# Mutating a minibinder against a dinitrogenase iron-molybdenum cofactor biosynthesis protein

The target was a dinitrogenase iron-molybdenum cofactor biosynthesis protein from Bacteroidota, or possibly one domain of it.

Target sequence: MKVLIAAKSEGWDAMVSDRFGRAPGFSVYNTETNKLEWHSNTENLKAEHGVGIQAAQIAASHQAELVITGGNFGPKASEVLQKTGAKLVDYAGDITVKAAIEKFVK

Starting minibinder sequence: SLEALISQAKSPMDLVLVVFQNFGILERIEEWRRQGGESLRKAARLVELVQRFTSAVDRDAPMDELKRLARELRRAVNQ

This is the structural model for those sequences.
């Protein structure tokens, strides 16, 4: 399955981002291959509105079944993600991407 | 058809799902970026239209405006 984690930077040792829509990017973990891919979000940070909905689009395009953020998703992002059937983990805390995967995957 | 899905959407979130699950927008942006050259302009246009659509949804714009933007998005992704 695919897991999408809001992250401050690329890699396993990067910290989970408190912000979902305004995260610097997303790490996409594939549980079948154990590969971690990076999707930059810096292009979207200019928008005054809709960033949460755009971040939810990124999760949906990767077919993420689990989405993790350090803080909250926001109401419209949460609504989109729930309608796609993804499971949501908010308030994951001040932890690494690796630690979040270890804690919430499986 | 995609036009039927757009026309039949009854709520903003239903329309969001139609757009996100059927248009292939992010895949096309990546494809055009890999091609480079004039395709970069098409990718930038598509990014702009996604931002206009998602912003309008976030601002609770009227359903007619959302559908017009969705149709503009559909045309742009297929150009």
């Amino acid at each position: 399955m695919k897991v999408l984690i809001a992250a401050k930077s690329e890699g396993w040792d990067a910290m989970v981002s408190d912000r979902f829509g305004r995260a610097p990017g997303f790490s996409v973990y594939n549980t079948e291959t154990n590969k971690l891919e990076w999707h930059s979000n810096t292009e979207n940070l200019k928008a005054e509105h809709g960033v949460g909905i755009q971040a939810a689009q990124i999760a949906a395009s990767h077919q993420a079944e689990l989405v993790i953020t350090g803080g909250n998703f926001g109401p419209k992002a949460s609504e989109v993600l729930q309608k796609t059937g993804a499971k949501l983990v908010d308030y994951a805390g001040d932890i690494t991407v690796k630690a979040a995967i270890e804690k919430f995957v499986k | 058809s995609l036009e039927a899905l757009i026309s039949q959407a009854k709520s903003p979130m239903d329309l969001v799902l139609v757009v996100f699950q059927n248009f292939g927008i992010l895949e096309r942006i990546e494809e055009w970026r890999r091609q480079g050259g004039e395709s970069l302009r098409k990718a930038a246009r598509l990014v702009e239209l996604v931002q206009r659509f998602t912003s309008a949804v976030d601002r609770d714009a009227p359903m007619d405006e959302l559908k017009r933007l969705a149709r503009e998005l559909r045309r742009a992704v297929n150009q």

All structures and effects on binding described here are predictions from modelled interfaces, not measurements.

## 1. L26->Q and E27->F

In the binder's third helix, L26 lay against target Q57, I58 and S61, while E27 grazed S61. The mutations L26->Q and E27->F were predicted to be tolerated. Q26 touched only target S61, and F27 found no lasting partner, suggesting that the leucine's broader packing was dispensable. The starting design remained the parent sequence, the best so far and the basis for further mutation.

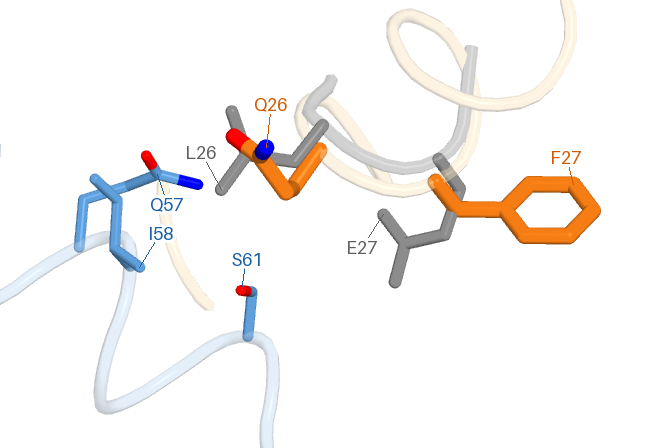
Binder L26->Q and E27->F beside target Q57, I58 and S61, with old side chains in gray, new ones in orange and target residues in blue. The close-ups each come from a single predicted structure, whose polar contacts are dashed; the description keeps to bonds found in a majority of the models.

## 2. I25->E and Q51->F

I25->E altered a third-helix residue that brushed target Q57, and Q51->F a fourth-helix residue lightly touching target E43, N44 and Q54. The design ranked far lower and was discarded. No reliable binding mode emerged, so contacts could not explain the loss. An aromatic ring may have suited those polar neighbors poorly, or the glutamate may have disturbed the binder's fold.

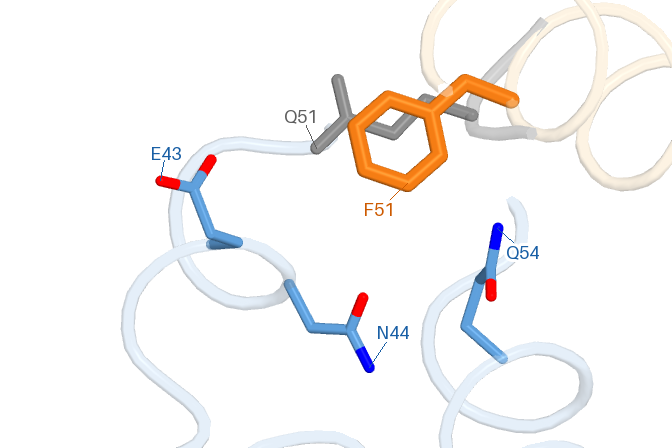
Binder Q51->F with target E43, N44 and Q54.

## 3. L26->F and D60->A

L26->F enlarged the binder side chain resting on target Q57, I58 and S61, while D60->A removed a loop carboxylate that paired with target K76. The combination was predicted to be severely damaging and was dropped. The binder could not be placed with confidence. Crowding by the ring and loss of the salt bridge were both plausible causes.

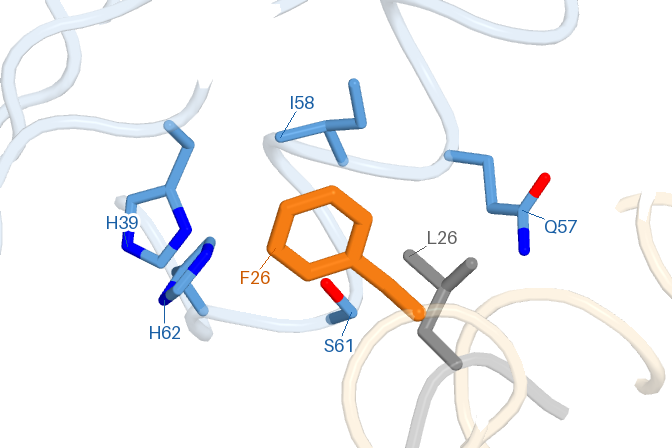
Binder L26->F with target H39, Q57, I58, S61 and H62.

## 4. L17->F and F20->E

L17->F and F20->E changed the second helix, where L17 leaned on target K83 and F20 covered target I53, Q57 and V80. The result was a large predicted loss, and neither mutation was kept. The model gave no trustworthy arrangement of the two chains. Burying a carboxylate against isoleucine and valine would probably be costly, although the added bulk at binder position 17 could also have contributed.

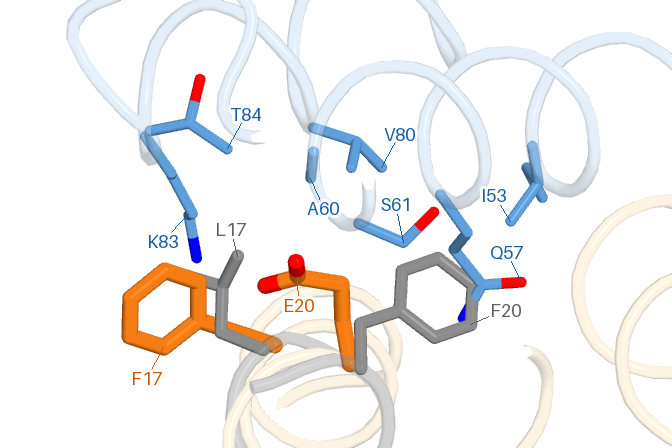
Binder F20->E and L17->F with target I53, Q57, A60, S61, V80, K83 and T84.

## 5. L17->V and Q21->L

L17->V shortened the binder residue lying on target K83, and Q21->L replaced an amide that only skimmed target T84, one helical turn along. The pair was predicted to be advantageous, and this design became the parent sequence.

V17 still met target K83, and L21 now packed against T84. Binder M13 also reached target K76, and binder D14 formed a salt bridge with K83, while binder V47 and T54 lost contact with target E43 and G50, respectively. Leucine may have offered the threonine's methyl group a better nonpolar partner, but the two mutations' contributions were not separated.

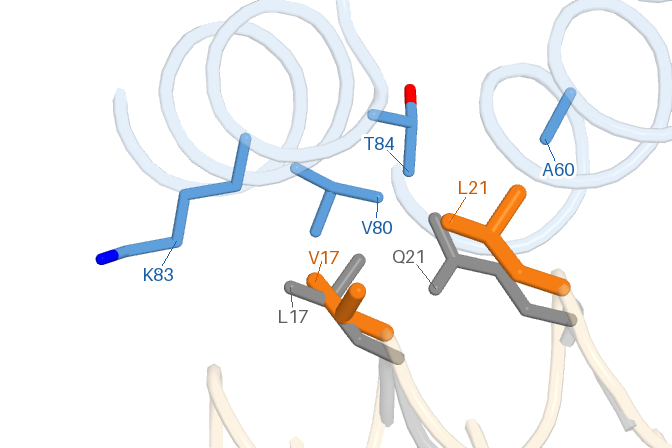
Binder L17->V and Q21->L with target A60, V80, K83 and T84.

## 6. F20->Y and R33->K

F20->Y added a hydroxyl to the ring covering target I53, Q57 and V80, and R33->K exchanged the third-helix cation paired with target E43. This design ranked far below the parent sequence and was set aside.

K33 preserved the salt bridge, but Y20 lost target V80. Binder T54 and V57 gave up hydrogen bonds to target Q54 and K76, and binder S55 left H49, although binder D58 gained a salt bridge with K76. The hydroxyl may have fitted the nonpolar patch poorly and shifted the binder, though the lysine could not be excluded as a cause.

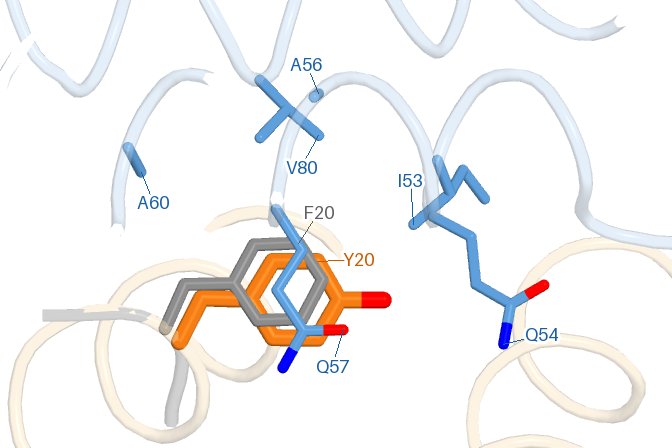
Binder F20->Y with target I53, Q54, A56, Q57, A60 and V80.

## 7. L40->E and V50->K

L40->E and V50->K both fell in the fourth helix, where L40 had no regular target partner and V50 only grazed target Q57. They gave a predicted gain and entered the parent sequence.

E40 stayed clear of the target, whereas K50 lay along target Q57 and hydrogen-bonded to N44 and Q54. A longer side chain with a donor at its tip probably suited these amides better than valine did. An indirect contribution from E40 remained possible.

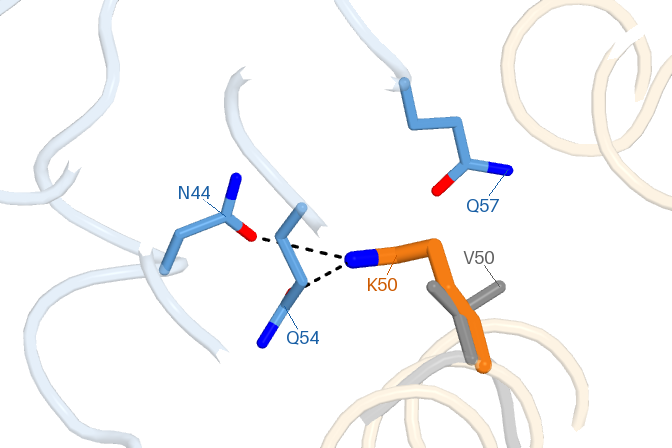
Binder V50->K with target N44, Q54 and Q57.

## 8. M13->F and E27->F

M13->F replaced a flexible second-helix residue lying across target K76, E79 and K83, and E27->F replaced one at the edge of target S61. Together they were predicted to be very harmful, and the parent sequence stood.

F13 added target V80 to its contacts, F27 met S61 and H62, and binder D58 paired with K76. However, binder L21 left target T84, and the hydrogen bonds from binder K50 to N44 and binder V57 to K76 disappeared. The rigid rings may have gained local contact at the expense of the overall fit. Since F27 had been tolerated in design 1, albeit alongside Q26, F13 was the likelier cause.

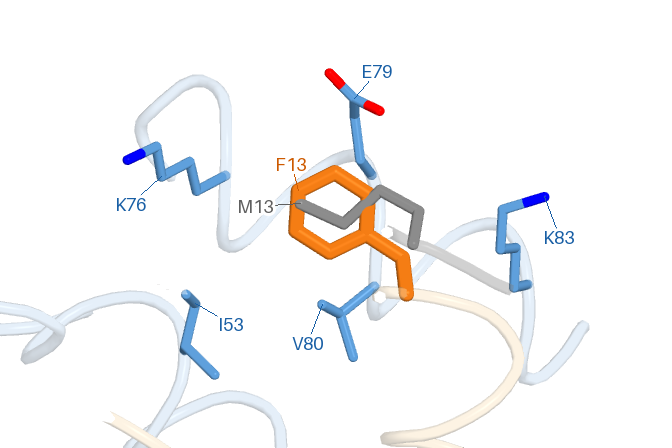
Binder M13->F with target I53, K76, E79, V80 and K83.

## 9. K50->N and Q51->T

K50->N and Q51->T shortened two neighbors in the fourth helix. K50 had hydrogen-bonded to target N44 and Q54 and rested on Q57, while Q51 had brushed E43 and Q54. The design ranked higher and became the parent sequence.

N50 hydrogen-bonded to target Q57, and T51 to target Q54. Short polar side chains have less freedom to lose on binding, which may have made them better partners for these glutamines.

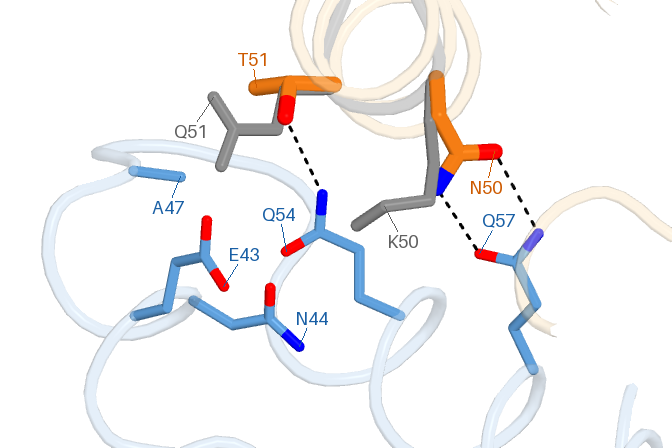
Binder K50->N and Q51->T with target E43, N44, A47, Q54 and Q57.

## 10. S55->A and E72->A

S55->A removed the hydroxyl from a fourth-helix residue touching target H49, and E72->A changed a fifth-helix residue outside the interface. Both were predicted to be harmless in combination, but were not adopted. A55 retained the histidine contact, although binder R59 lost its own. A small side chain apparently sufficed at position 55.

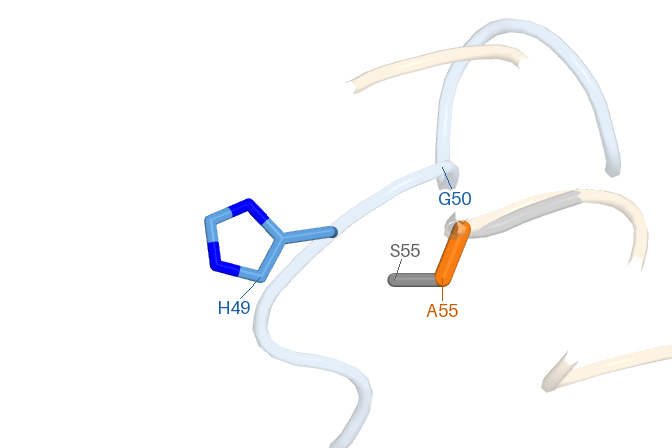
Binder S55->A with target H49 and G50.

## 11. S7->R and S11->T

S7->R lay in the binder's first helix and S11->T in the following loop, and neither serine had a persistent target contact. The ranking hardly moved, so the parent sequence was retained. Neither replacement engaged the target, which probably explained the indifference.

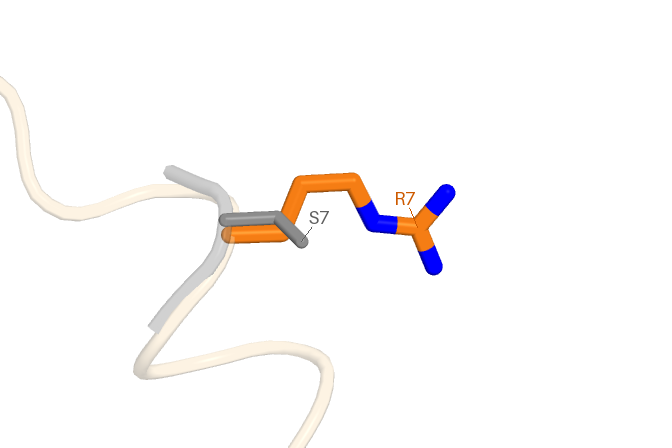
Binder S7->R, with no target residue near enough to be drawn.

## 12. S11->T and S55->A

S11->T, in the loop away from the interface, was combined with S55->A, at the contact with target H49. The predicted effect was neutral, and the serines stayed. T11 made no lasting contact, while A55 held H49 and binder R59 again released it. That arginine contact seemed to contribute little.

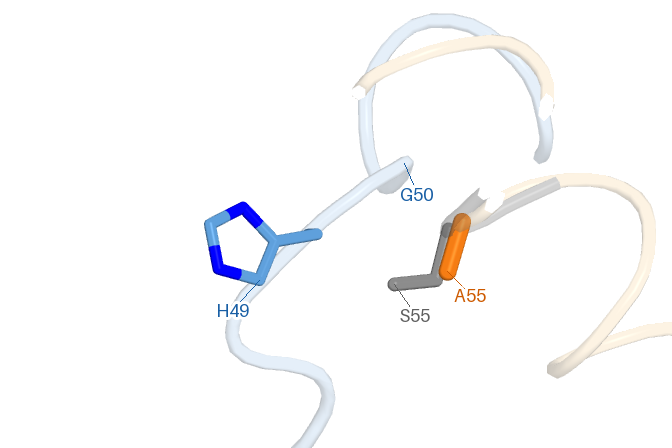
Binder S55->A beside target H49 and G50.

## 13. A4->R and T51->Q

A4->R changed a first-helix residue with no target partner, while T51->Q restored the original glutamine in place of a threonine hydrogen-bonded to target Q54. This design ranked level with the parent sequence and did not replace it.

R4 remained uninvolved, and Q51 merely skimmed target N44 and Q54. The threonine's hydrogen bond thus appeared optional, which suggested that N50 had supplied more of the predicted gain in design 9.

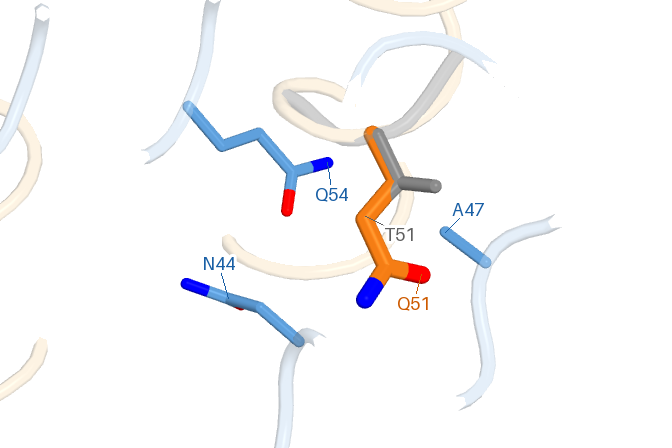
Binder T51->Q with target N44, A47 and Q54.

## 14. S7->R and M13->A

S7->R, outside the interface, accompanied M13->A, which truncated a side chain now lying on target E79, V80 and K83. The mutations were predicted to be tolerated but were not carried forward.

R7 found no partner, and A13 kept target E79 and K83 without V80. Binder F20 gained target A56, while binder L21 lost T84. Position 13 seemed to accept a smaller side chain more readily than a rigid, bulky one.

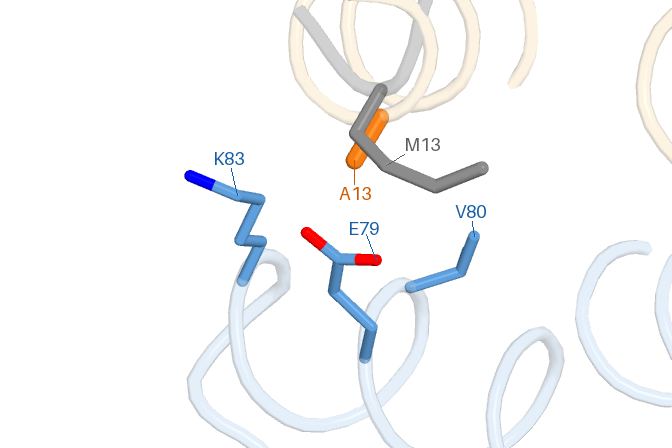
Binder M13->A with target E79, V80 and K83.

## 15. D14->R and D58->R

D14->R and D58->R reversed two charges. D14, in the second helix, lightly touched target K83. D58, in the fourth, packed against target H49 and G50, hydrogen-bonded to the G50 backbone and used its own backbone to bond with K76. The design was predicted to be damaging and was rejected.

R14 had no stable contact. R58 kept the backbone bond to target K76 and still touched G50, but lost H49 and the hydrogen bond to G50, and brought positive charge close to K76. Repulsion and the missing acceptor offered a likely explanation, though R14 may have shared in the loss.

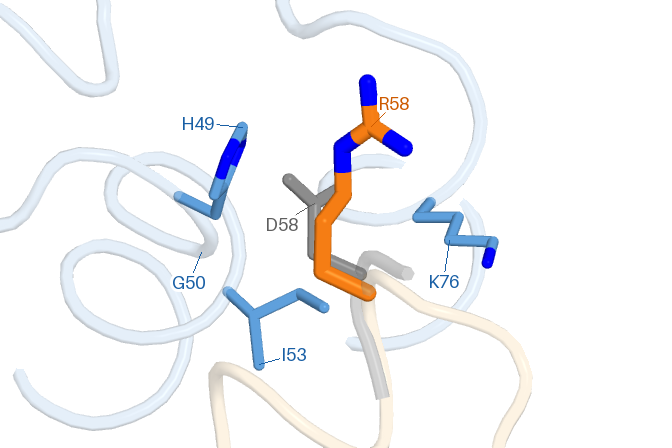
Binder D58->R with target H49, G50, I53 and K76.

## 16. F20->I and L21->F

F20->I and L21->F moved the aromatic ring one position along the second helix, where F20 had spanned target I53, Q57 and V80 and L21 had met T84. The design ranked lower, leaving the parent sequence in place.

F21 still touched target T84, but I20 reached only Q57. Hydrophobicity alone was apparently insufficient at position 20, where the ring's size and shape probably let it cover both I53 and V80.

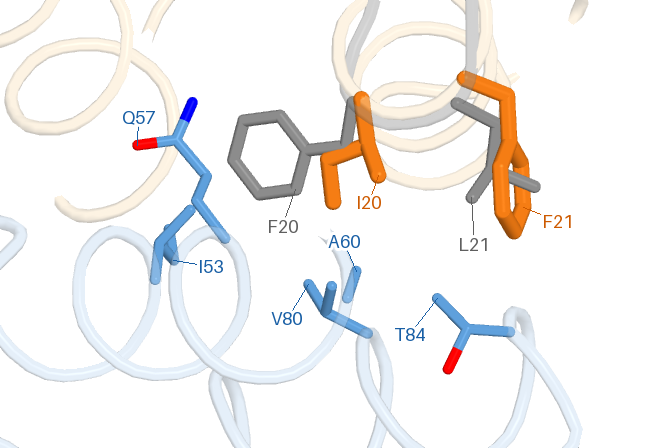
Binder F20->I and L21->F with target I53, Q57, A60, V80 and T84.

## 17. V16->E and R33->H

V16->E put a charge on the second-helix residue facing target V80, and R33->H shortened the partner of target E43. A large predicted loss followed, and both were discarded.

H33 had no lasting target contact, while E16 lay against target I53 and hydrogen-bonded to Q57. Binder F20 traded target I53 and V80 for A60, and binder L21 left T84. The glutamate may have disrupted the nonpolar cluster, but its effect could not be separated from that of the missing salt bridge.

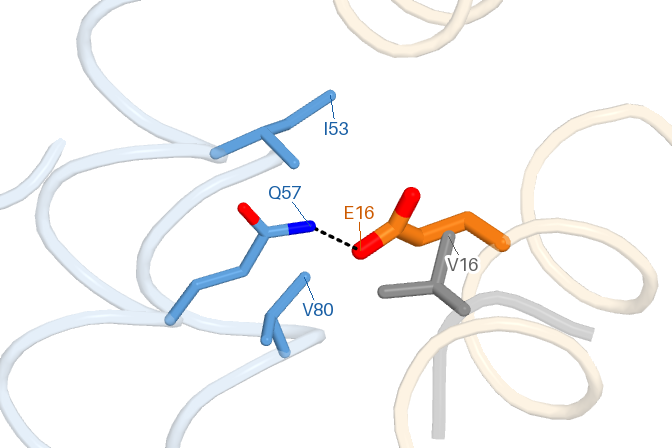
Binder V16->E with target I53, Q57 and V80.

## 18. M13->A and S55->A

M13->A trimmed the residue on target E79, V80 and K83, and S55->A the one on target H49. The pair was predicted to be harmless, without displacing the parent sequence.

The alanines kept all these contacts except V80, and binder F20 gained target A56. Binder L21 and R59 lost target T84 and H49, respectively, and binder T51 lost its hydrogen bond to Q54. These interactions appeared to be secondary.

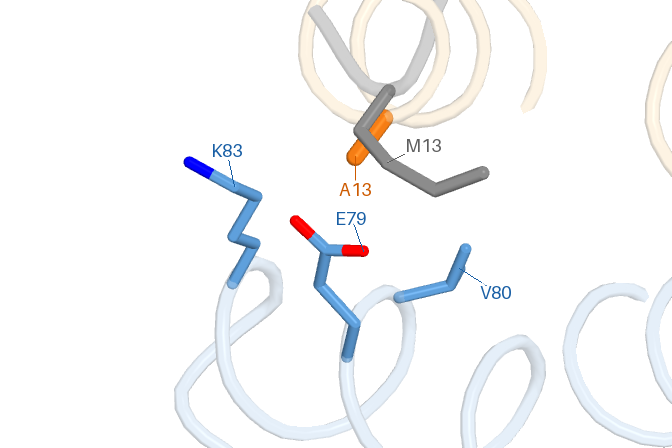
Binder M13->A beside target E79, V80 and K83.

## 19. Q35->E and S55->A

Q35->E added a charge at a third-helix position with no regular target contact, and S55->A again altered the neighbor of target H49. No appreciable change was predicted, and the parent sequence was kept. E35 stayed out of the interface and A55 still met H49, consistent with the serine hydroxyl being unnecessary.

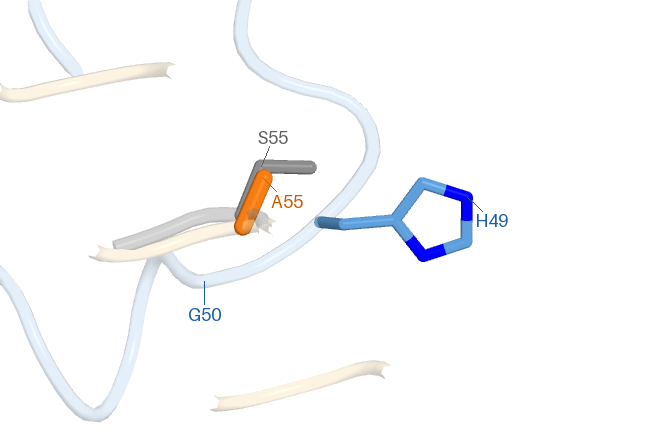
Binder S55->A next to target H49 and G50.

## The final design and what the predictions favored

Design 9 was the best overall. It carried L17->V, Q21->L, L40->E, V50->N and Q51->T, ranked far above the starting design and had a confidently predicted interface.

Final minibinder sequence: SLEALISQAKSPMDLVVVVFLNFGILERIEEWRRQGGESERKAARLVELNTRFTSAVDRDAPMDELKRLARELRRAVNQ

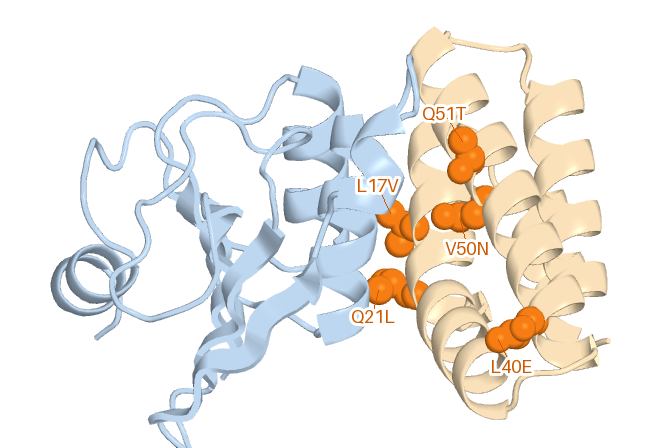
The final complex, with the target in pale blue, the binder in pale orange and side chains that differ from the start as orange spheres.

Because mutations came in pairs, preferences at single positions were inferences. The predictions favored a nonpolar second helix, with binder F20 spanning target I53, Q57 and V80, binder V16 on V80, and binder V17 and L21 on K83 and T84. Beside this cluster, target Q54 and Q57 were best served by short polar side chains, notably binder N50 and T54, with either threonine or glutamine at position 51.

The favored designs also kept complementary charges, with binder R33 facing target E43 and binder D60 facing K76. Binder D58 hydrogen-bonded to the target G50 backbone, and the backbones of binder V57 and D58 held K76. Alanine sufficed at binder positions 13 and 55, glutamine at 26, and the tolerated changes outside the interface brought no predicted gain by themselves.

The predictions argued against replacing F20, putting a charge at position 16, placing arginine near target K76 or removing the salt-bridging side chains. They also disfavored designs with added aromatic bulk at binder positions 13, 17, 21, 26 or 51.